# Nanobody design against TRM112-like protein

A proline in a surface loop of the multifunctional methyltransferase subunit TRM112-like protein marked the site, with aromatic and leucine side chains of the starting nanobody gathered around it. Beside that loop ran a glutamate-bearing helix.

Target sequence: MKLLTHNMLTSHVRGVRPGGGFPLRIQATEVKVSNVDFNQEFVARMIPKVEWGALVEAAESLGHLSDLPPQLPPEYENNEDFLKKVHHVLLEVEVMEGVLKCPDSGREFPITKGIPNMLLSEEET

Starting nanobody: QVQLQESGGGLVQPGGSLRLSCAASGFTFSDYAMYWVRQAPEKGLEWVSTISKDGSNTYYKDSVKGRFTVSRDNAKNTLYLQMNSLKPEDAAQYYCARLNRRNLKLLYRGQGTQVTVSS

All structures and binding outcomes were computational predictions, not measured in experiments. Numbering is sequential along each chain and follows no antibody scheme.

The proline, target Pro70, met binder Tyr35, Trp47, Leu99 and Leu107. The helix presented target Gly53, Ala54, Glu57 and Glu60, mostly to CDR3. The starting nanobody served as the first working design.

## Round 1: A33N, R101N, R102Y

In CDR1, Ala33 lay against target Glu60 and made a backbone hydrogen bond to it. In CDR3, Arg101 formed salt bridges with target Glu57 and Glu60, while Arg102 had no lasting contact.

The variant ranked worse and could not be placed reliably on the target. Losing the charge that paired with the acidic helix was a plausible cause, though no change was isolated.

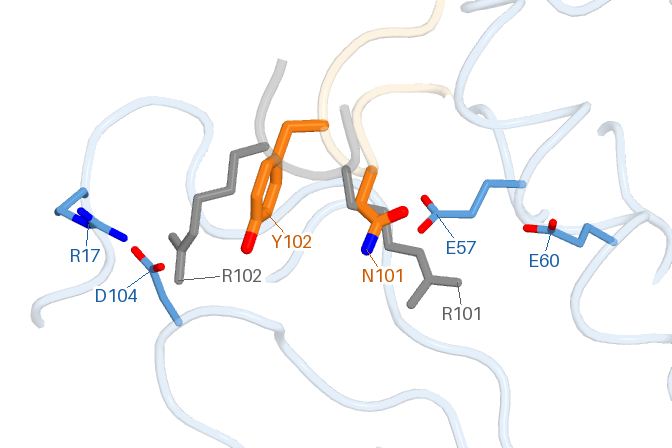
R101N and R102Y are overlaid on the earlier pose near target Glu57 and Glu60, with old side chains gray, new ones orange and target residues blue. Only one of the repeated predictions is pictured each time, with dashes for its possible hydrogen bonds; only those that persist from model to model count as bonds in the text.

## Round 2: T50S, Y59L, K105S

Tyr59 of CDR2 rested on target Leu65, Ser66 and Asp67. Thr50, also in CDR2, grazed target Leu65 and Leu68, and Lys105 of CDR3 brushed target Glu51 and Gln71.

This set ranked worse than the working design, with no dependable pose. Leucine may have covered the loop less well than the tyrosine ring.

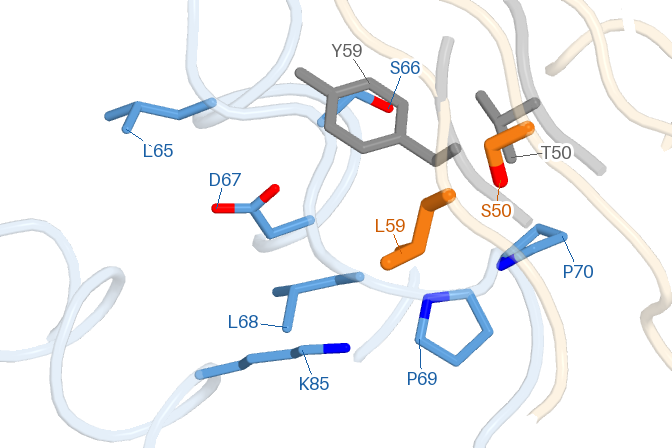
Y59L and T50S are shown with the target loop from Leu65 to Pro70.

## Round 3: Y35P, Y59W

Both tyrosines faced the target loop, Tyr35 of CDR1 at target Pro70 and Tyr59 at target Leu65 through Asp67.

The pair ranked worse, and its placement was uncertain. Proline removes both the aromatic ring and a backbone hydrogen-bond donor, so it may have disturbed the nanobody's fold; tryptophan may also have been too bulky.

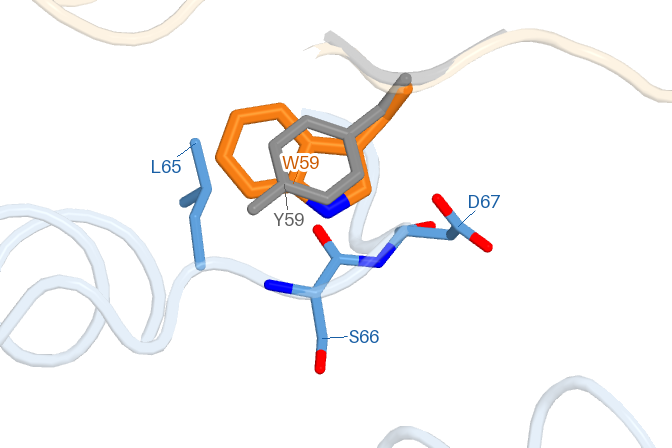
Y59W is superimposed on the earlier pose beside target Leu65, Ser66 and Asp67.

## Round 4: Y32W, L104W

Tyr32 of CDR1 only skimmed target Glu60. Leu104 of CDR3 sat on target Pro23, Gly53 and Ala54.

The result ranked better and became the working design. Trp104 kept leucine's contacts and added target Glu51, whereas Trp32 just grazed target Glu57. Binder Lys105 gained a backbone hydrogen bond to target Gln71, and Ala33 lost its bond to target Glu60. Glycine and alanine leave a shallow helix surface suited to a broad ring, making Trp104 the likelier contributor, though this was not isolated.

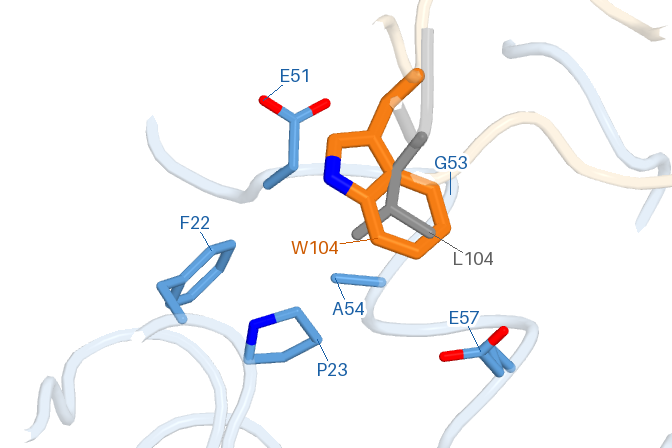
L104W appears among target Pro23, Glu51, Gly53 and Ala54.

## Round 5: W104D

Trp104 covered target Pro23, Glu51, Gly53 and Ala54.

With aspartate there, the design ranked far worse and had no trustworthy pose. This lone change showed that the position mattered. A short carboxylate probably left the patch uncovered while bringing negative charge toward target Glu51 and Glu57.

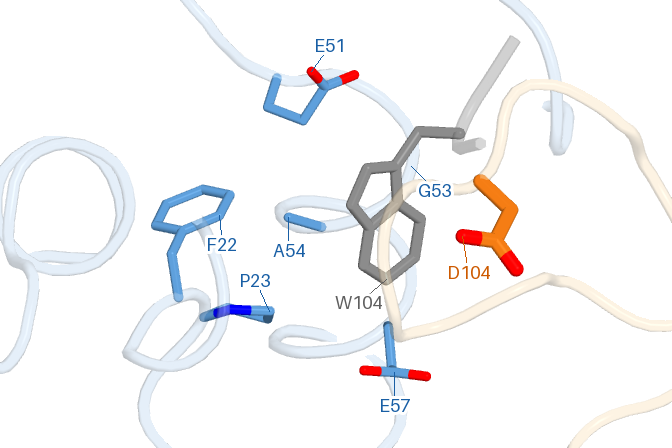
W104D is laid onto the earlier pose near target Pro23, Glu51 and Glu57.

## Round 6: L99N, L106I, L107N

Within CDR3, Leu99 contacted target Glu57 and Pro70, Leu106 lightly touched target Gln71, and Leu107 leaned on target Pro70 and Gln71.

Together these ranked far worse, leaving the interface unresolved. Polar asparagines were probably poor replacements for the leucines around the nonpolar proline ring.

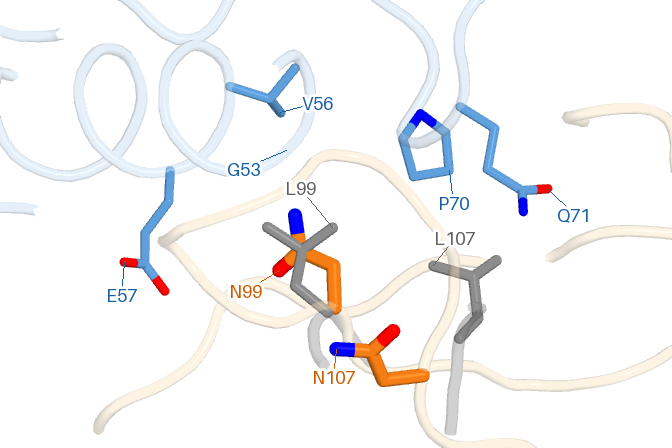
L99N and L107N are overlaid on the earlier pose by target Glu57, Pro70 and Gln71.

## Round 7: L99R, R101K

Leu99 lay against target Glu57 and Pro70. Arg101 formed a salt bridge with target Glu57, close to the like charge of target Arg25.

The variant ranked far worse, and no clear pose emerged. Adding positive charge near the glutamates was not enough: arginine may have crowded position 99, or lysine may have missed the original salt-bridge geometry.

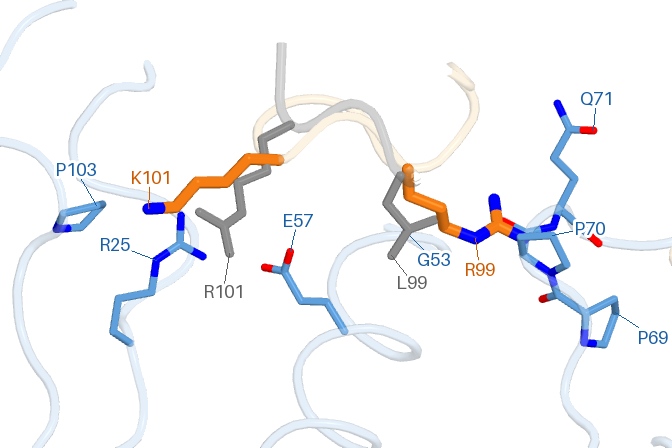
L99R and R101K are mapped onto the earlier pose with target Arg25, Glu57 and Pro70.

## Round 8: R102W, W104Q, L107S

Arg102 had no stable partner, Trp104 covered the patch around target Gly53, and Leu107 met target Pro70 and Gln71.

This combination ranked far worse and could not be positioned with confidence. Smaller polar side chains at 104 and 107 likely gave up packing on both helix and loop.

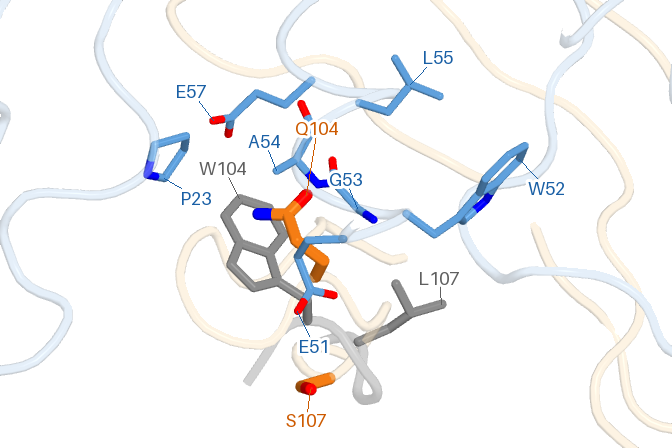
W104Q and L107S are set on the earlier pose with target Pro23, Gly53 and Ala54.

## Round 9: N57S, L107Y

Asn57 of CDR2 scarcely reached target Gly63, while Leu107 pressed against target Pro70 and Gln71.

The two changes ranked far worse, without a reliable pose. Tyrosine may not have fitted the leucine's space, although N57S could also have been responsible.

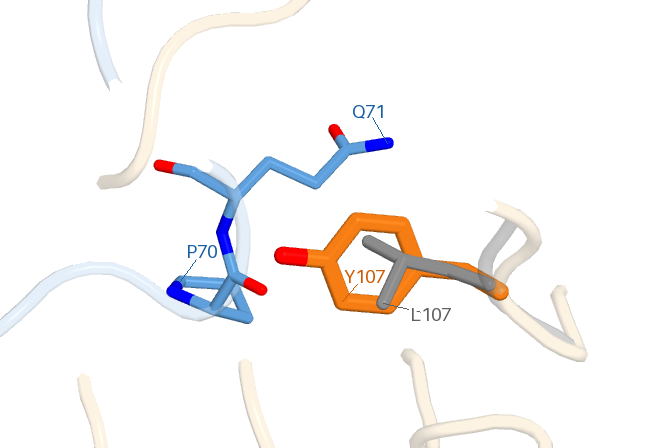
L107Y is superimposed on the earlier pose beside target Pro70 and Gln71.

## Round 10: Y35V, T50M

In the working design, Tyr35 rested on target Pro70 and Thr50 on target Leu65.

The substituted design ranked far worse, its binding mode unclear. Valine may have fallen short of the proline, and the longer methionine may have crowded the loop.

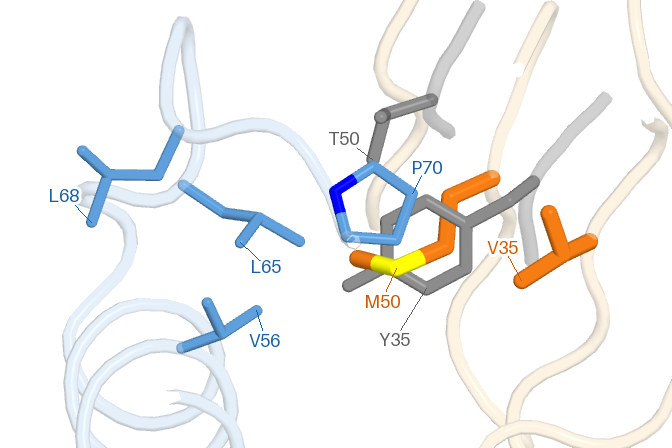
T50M and Y35V appear with target Val56, Leu65, Leu68 and Pro70.

## Round 11: W32Y, Y35I, Y59M

Trp32 grazed target Glu57, and Tyr35 met target Pro70. Tyr59 lay on target Leu65 and Asp67 and hydrogen-bonded to that leucine's backbone.

This variant ranked far worse and lacked a credible pose. Losing the rings at 35 and 59, along with the Tyr59 hydroxyl, seemed a likelier cause than the reversion at 32.

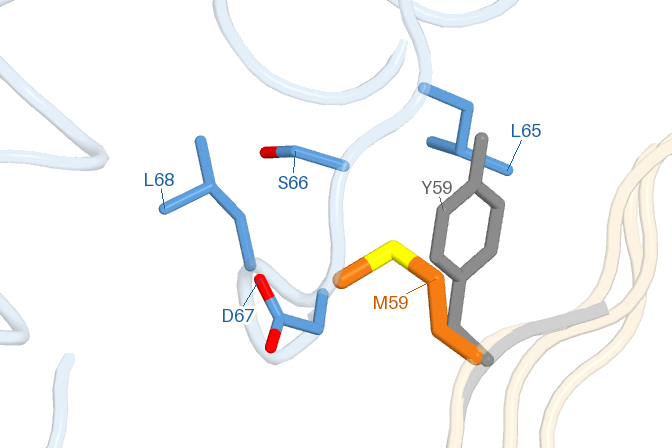
Y59M is overlaid on the earlier pose along target Leu65 through Leu68.

## Round 12: S52N, R102G, W104Y

Ser52 of CDR2 brushed target Glu60, Arg102 made no steady contact, and Trp104 sat on target Pro23, Glu51, Gly53 and Ala54.

The new design ranked better, and all three changes were carried forward. Tyr104 retained those contacts and added a hydrogen bond to target Glu57, Asn52 settled against target Glu60, and Gly102 stayed unengaged. A ring tipped with a hydroxyl plausibly suited this glutamate-edged patch, but the credit could not be divided.

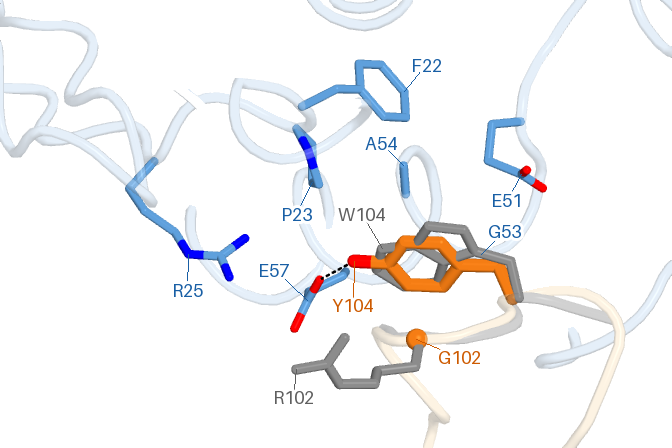
W104Y and R102G are shown with target Pro23, Glu51, Gly53, Ala54 and Glu57.

## Round 13: K105N

Lys105 now formed a salt bridge with target Glu51 and a backbone hydrogen bond to target Gln71.

Asparagine ranked better and joined the working design. The backbone bond survived, while the salt bridge disappeared. Elsewhere, framework Tyr60 gained a backbone hydrogen bond to target Asp67, and binder Arg101 stopped pressing on target Arg25. Exposed salt bridges often contribute little, and the nanobody may have seated itself more favorably, but the local contacts did not explain the gain.

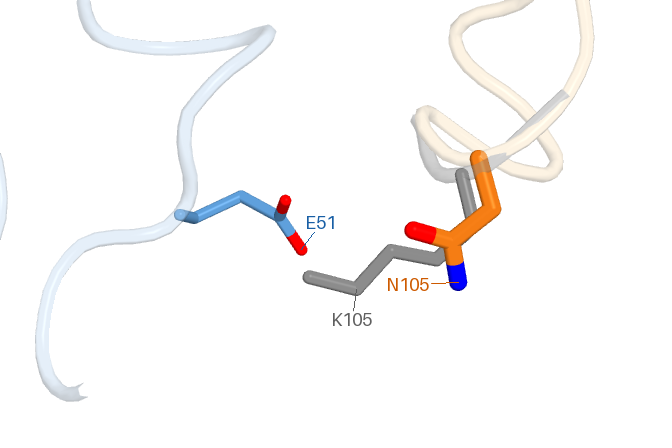
K105N is shown beside target Glu51.

## Round 14: N52L, R101Q, Y104L

Asn52 contacted target Glu60, and Arg101 paired with target Glu57. Tyr104 hydrogen-bonded to that same Glu57 while covering the patch around target Gly53.

The trio ranked far worse, with no convincing placement. Removing both the salt bridge and the hydrogen bond probably loosened the modeled hold on the helix.

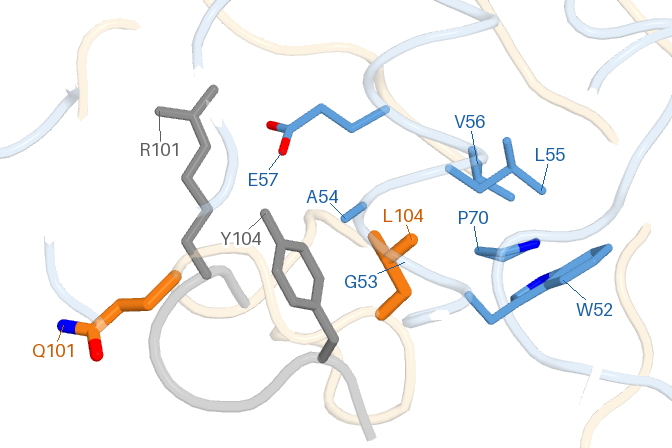
Y104L and R101Q are laid onto the earlier pose near target Gly53, Ala54 and Glu57.

## Round 15: A33H, Y104L

Ala33 sat against target Glu60, and Tyr104 spanned target Pro23, Glu51, Gly53, Ala54 and Glu57.

Against the working design this ranked far worse, and its pose was doubtful. Leucine lacked the ring and hydroxyl, but it had supported an interface at the start, so crowding by histidine may have contributed.

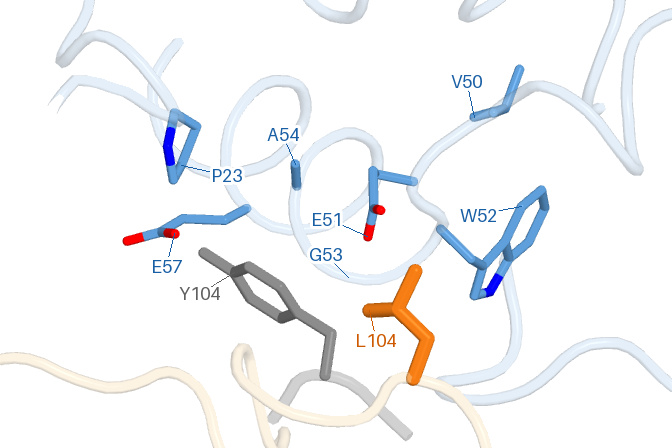
Y104L appears among target Pro23, Glu51, Gly53, Ala54 and Glu57.

## Round 16: N57D

Binder Asn57 made only glancing contact with target Gly63.

The change ranked far worse and left no reliable pose. So slight a contact did not explain the loss. Because aspartate is nearly the same size, repulsion from the acidic target surface was a reasonable guess.

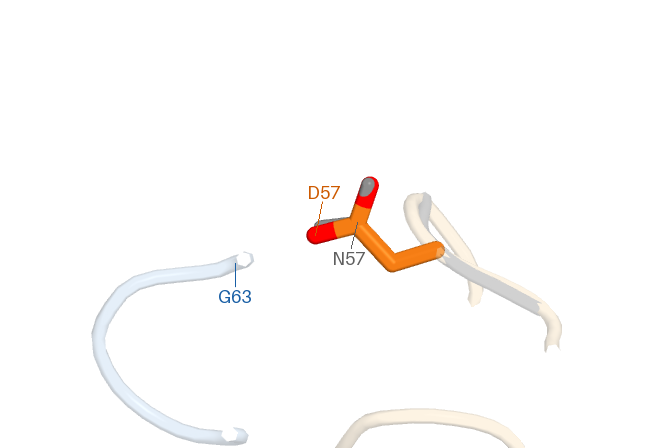
N57D is overlaid on the earlier pose next to target Gly63.

## The resulting design

The round 13 design was the best overall and ranked far better than the start. It carried Y32W, S52N, R102G, L104Y and K105N, and its interface was predicted with confidence.

Final sequence: QVQLQESGGGLVQPGGSLRLSCAASGFTFSDWAMYWVRQAPEKGLEWVSTINKDGSNTYYKDSVKGRFTVSRDNAKNTLYLQMNSLKPEDAAQYYCARLNRGNYNLLYRGQGTQVTVSS

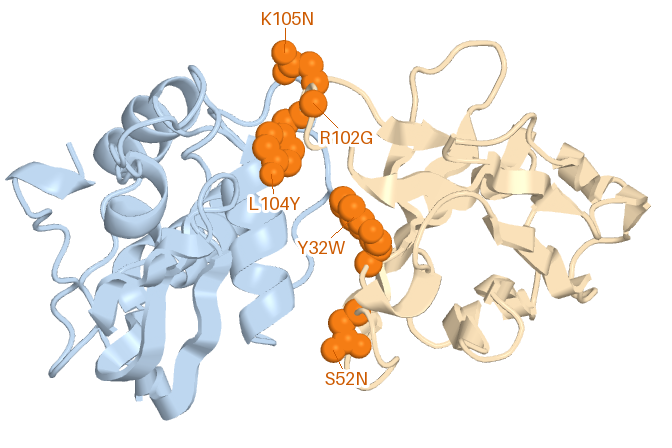
The final complex is shown with the target pale blue, the binder pale orange and side chains that differ from the start as orange spheres.

## What this target wanted from a binder

On the helix, the predictions favored an aromatic residue at binder position 104 over target Gly53 and Ala54, with tyrosine also reaching target Glu57. The best design paired Arg101 with that glutamate and placed a small Ala33 and a polar Asn52 against target Glu60. At binder position 105, asparagine was preferred to lysine.

Along the loop, the favored designs kept Tyr35, Trp47 and Leu107 around target Pro70, Leu99 nearby, and Thr50 and Tyr59 on target Leu65. Support for these came from combined changes, and Trp47 was never varied. Neither were framework Asp62 and Lys65, which ended in salt bridges with target Lys85 and Asp67, respectively.

The predictions argued most directly against aspartate at binder positions 57 and 104. Less certainly, they disfavored polar replacements for Leu99 or Leu107, a ring at 107, and giving up Tyr35, Tyr59 or Arg101.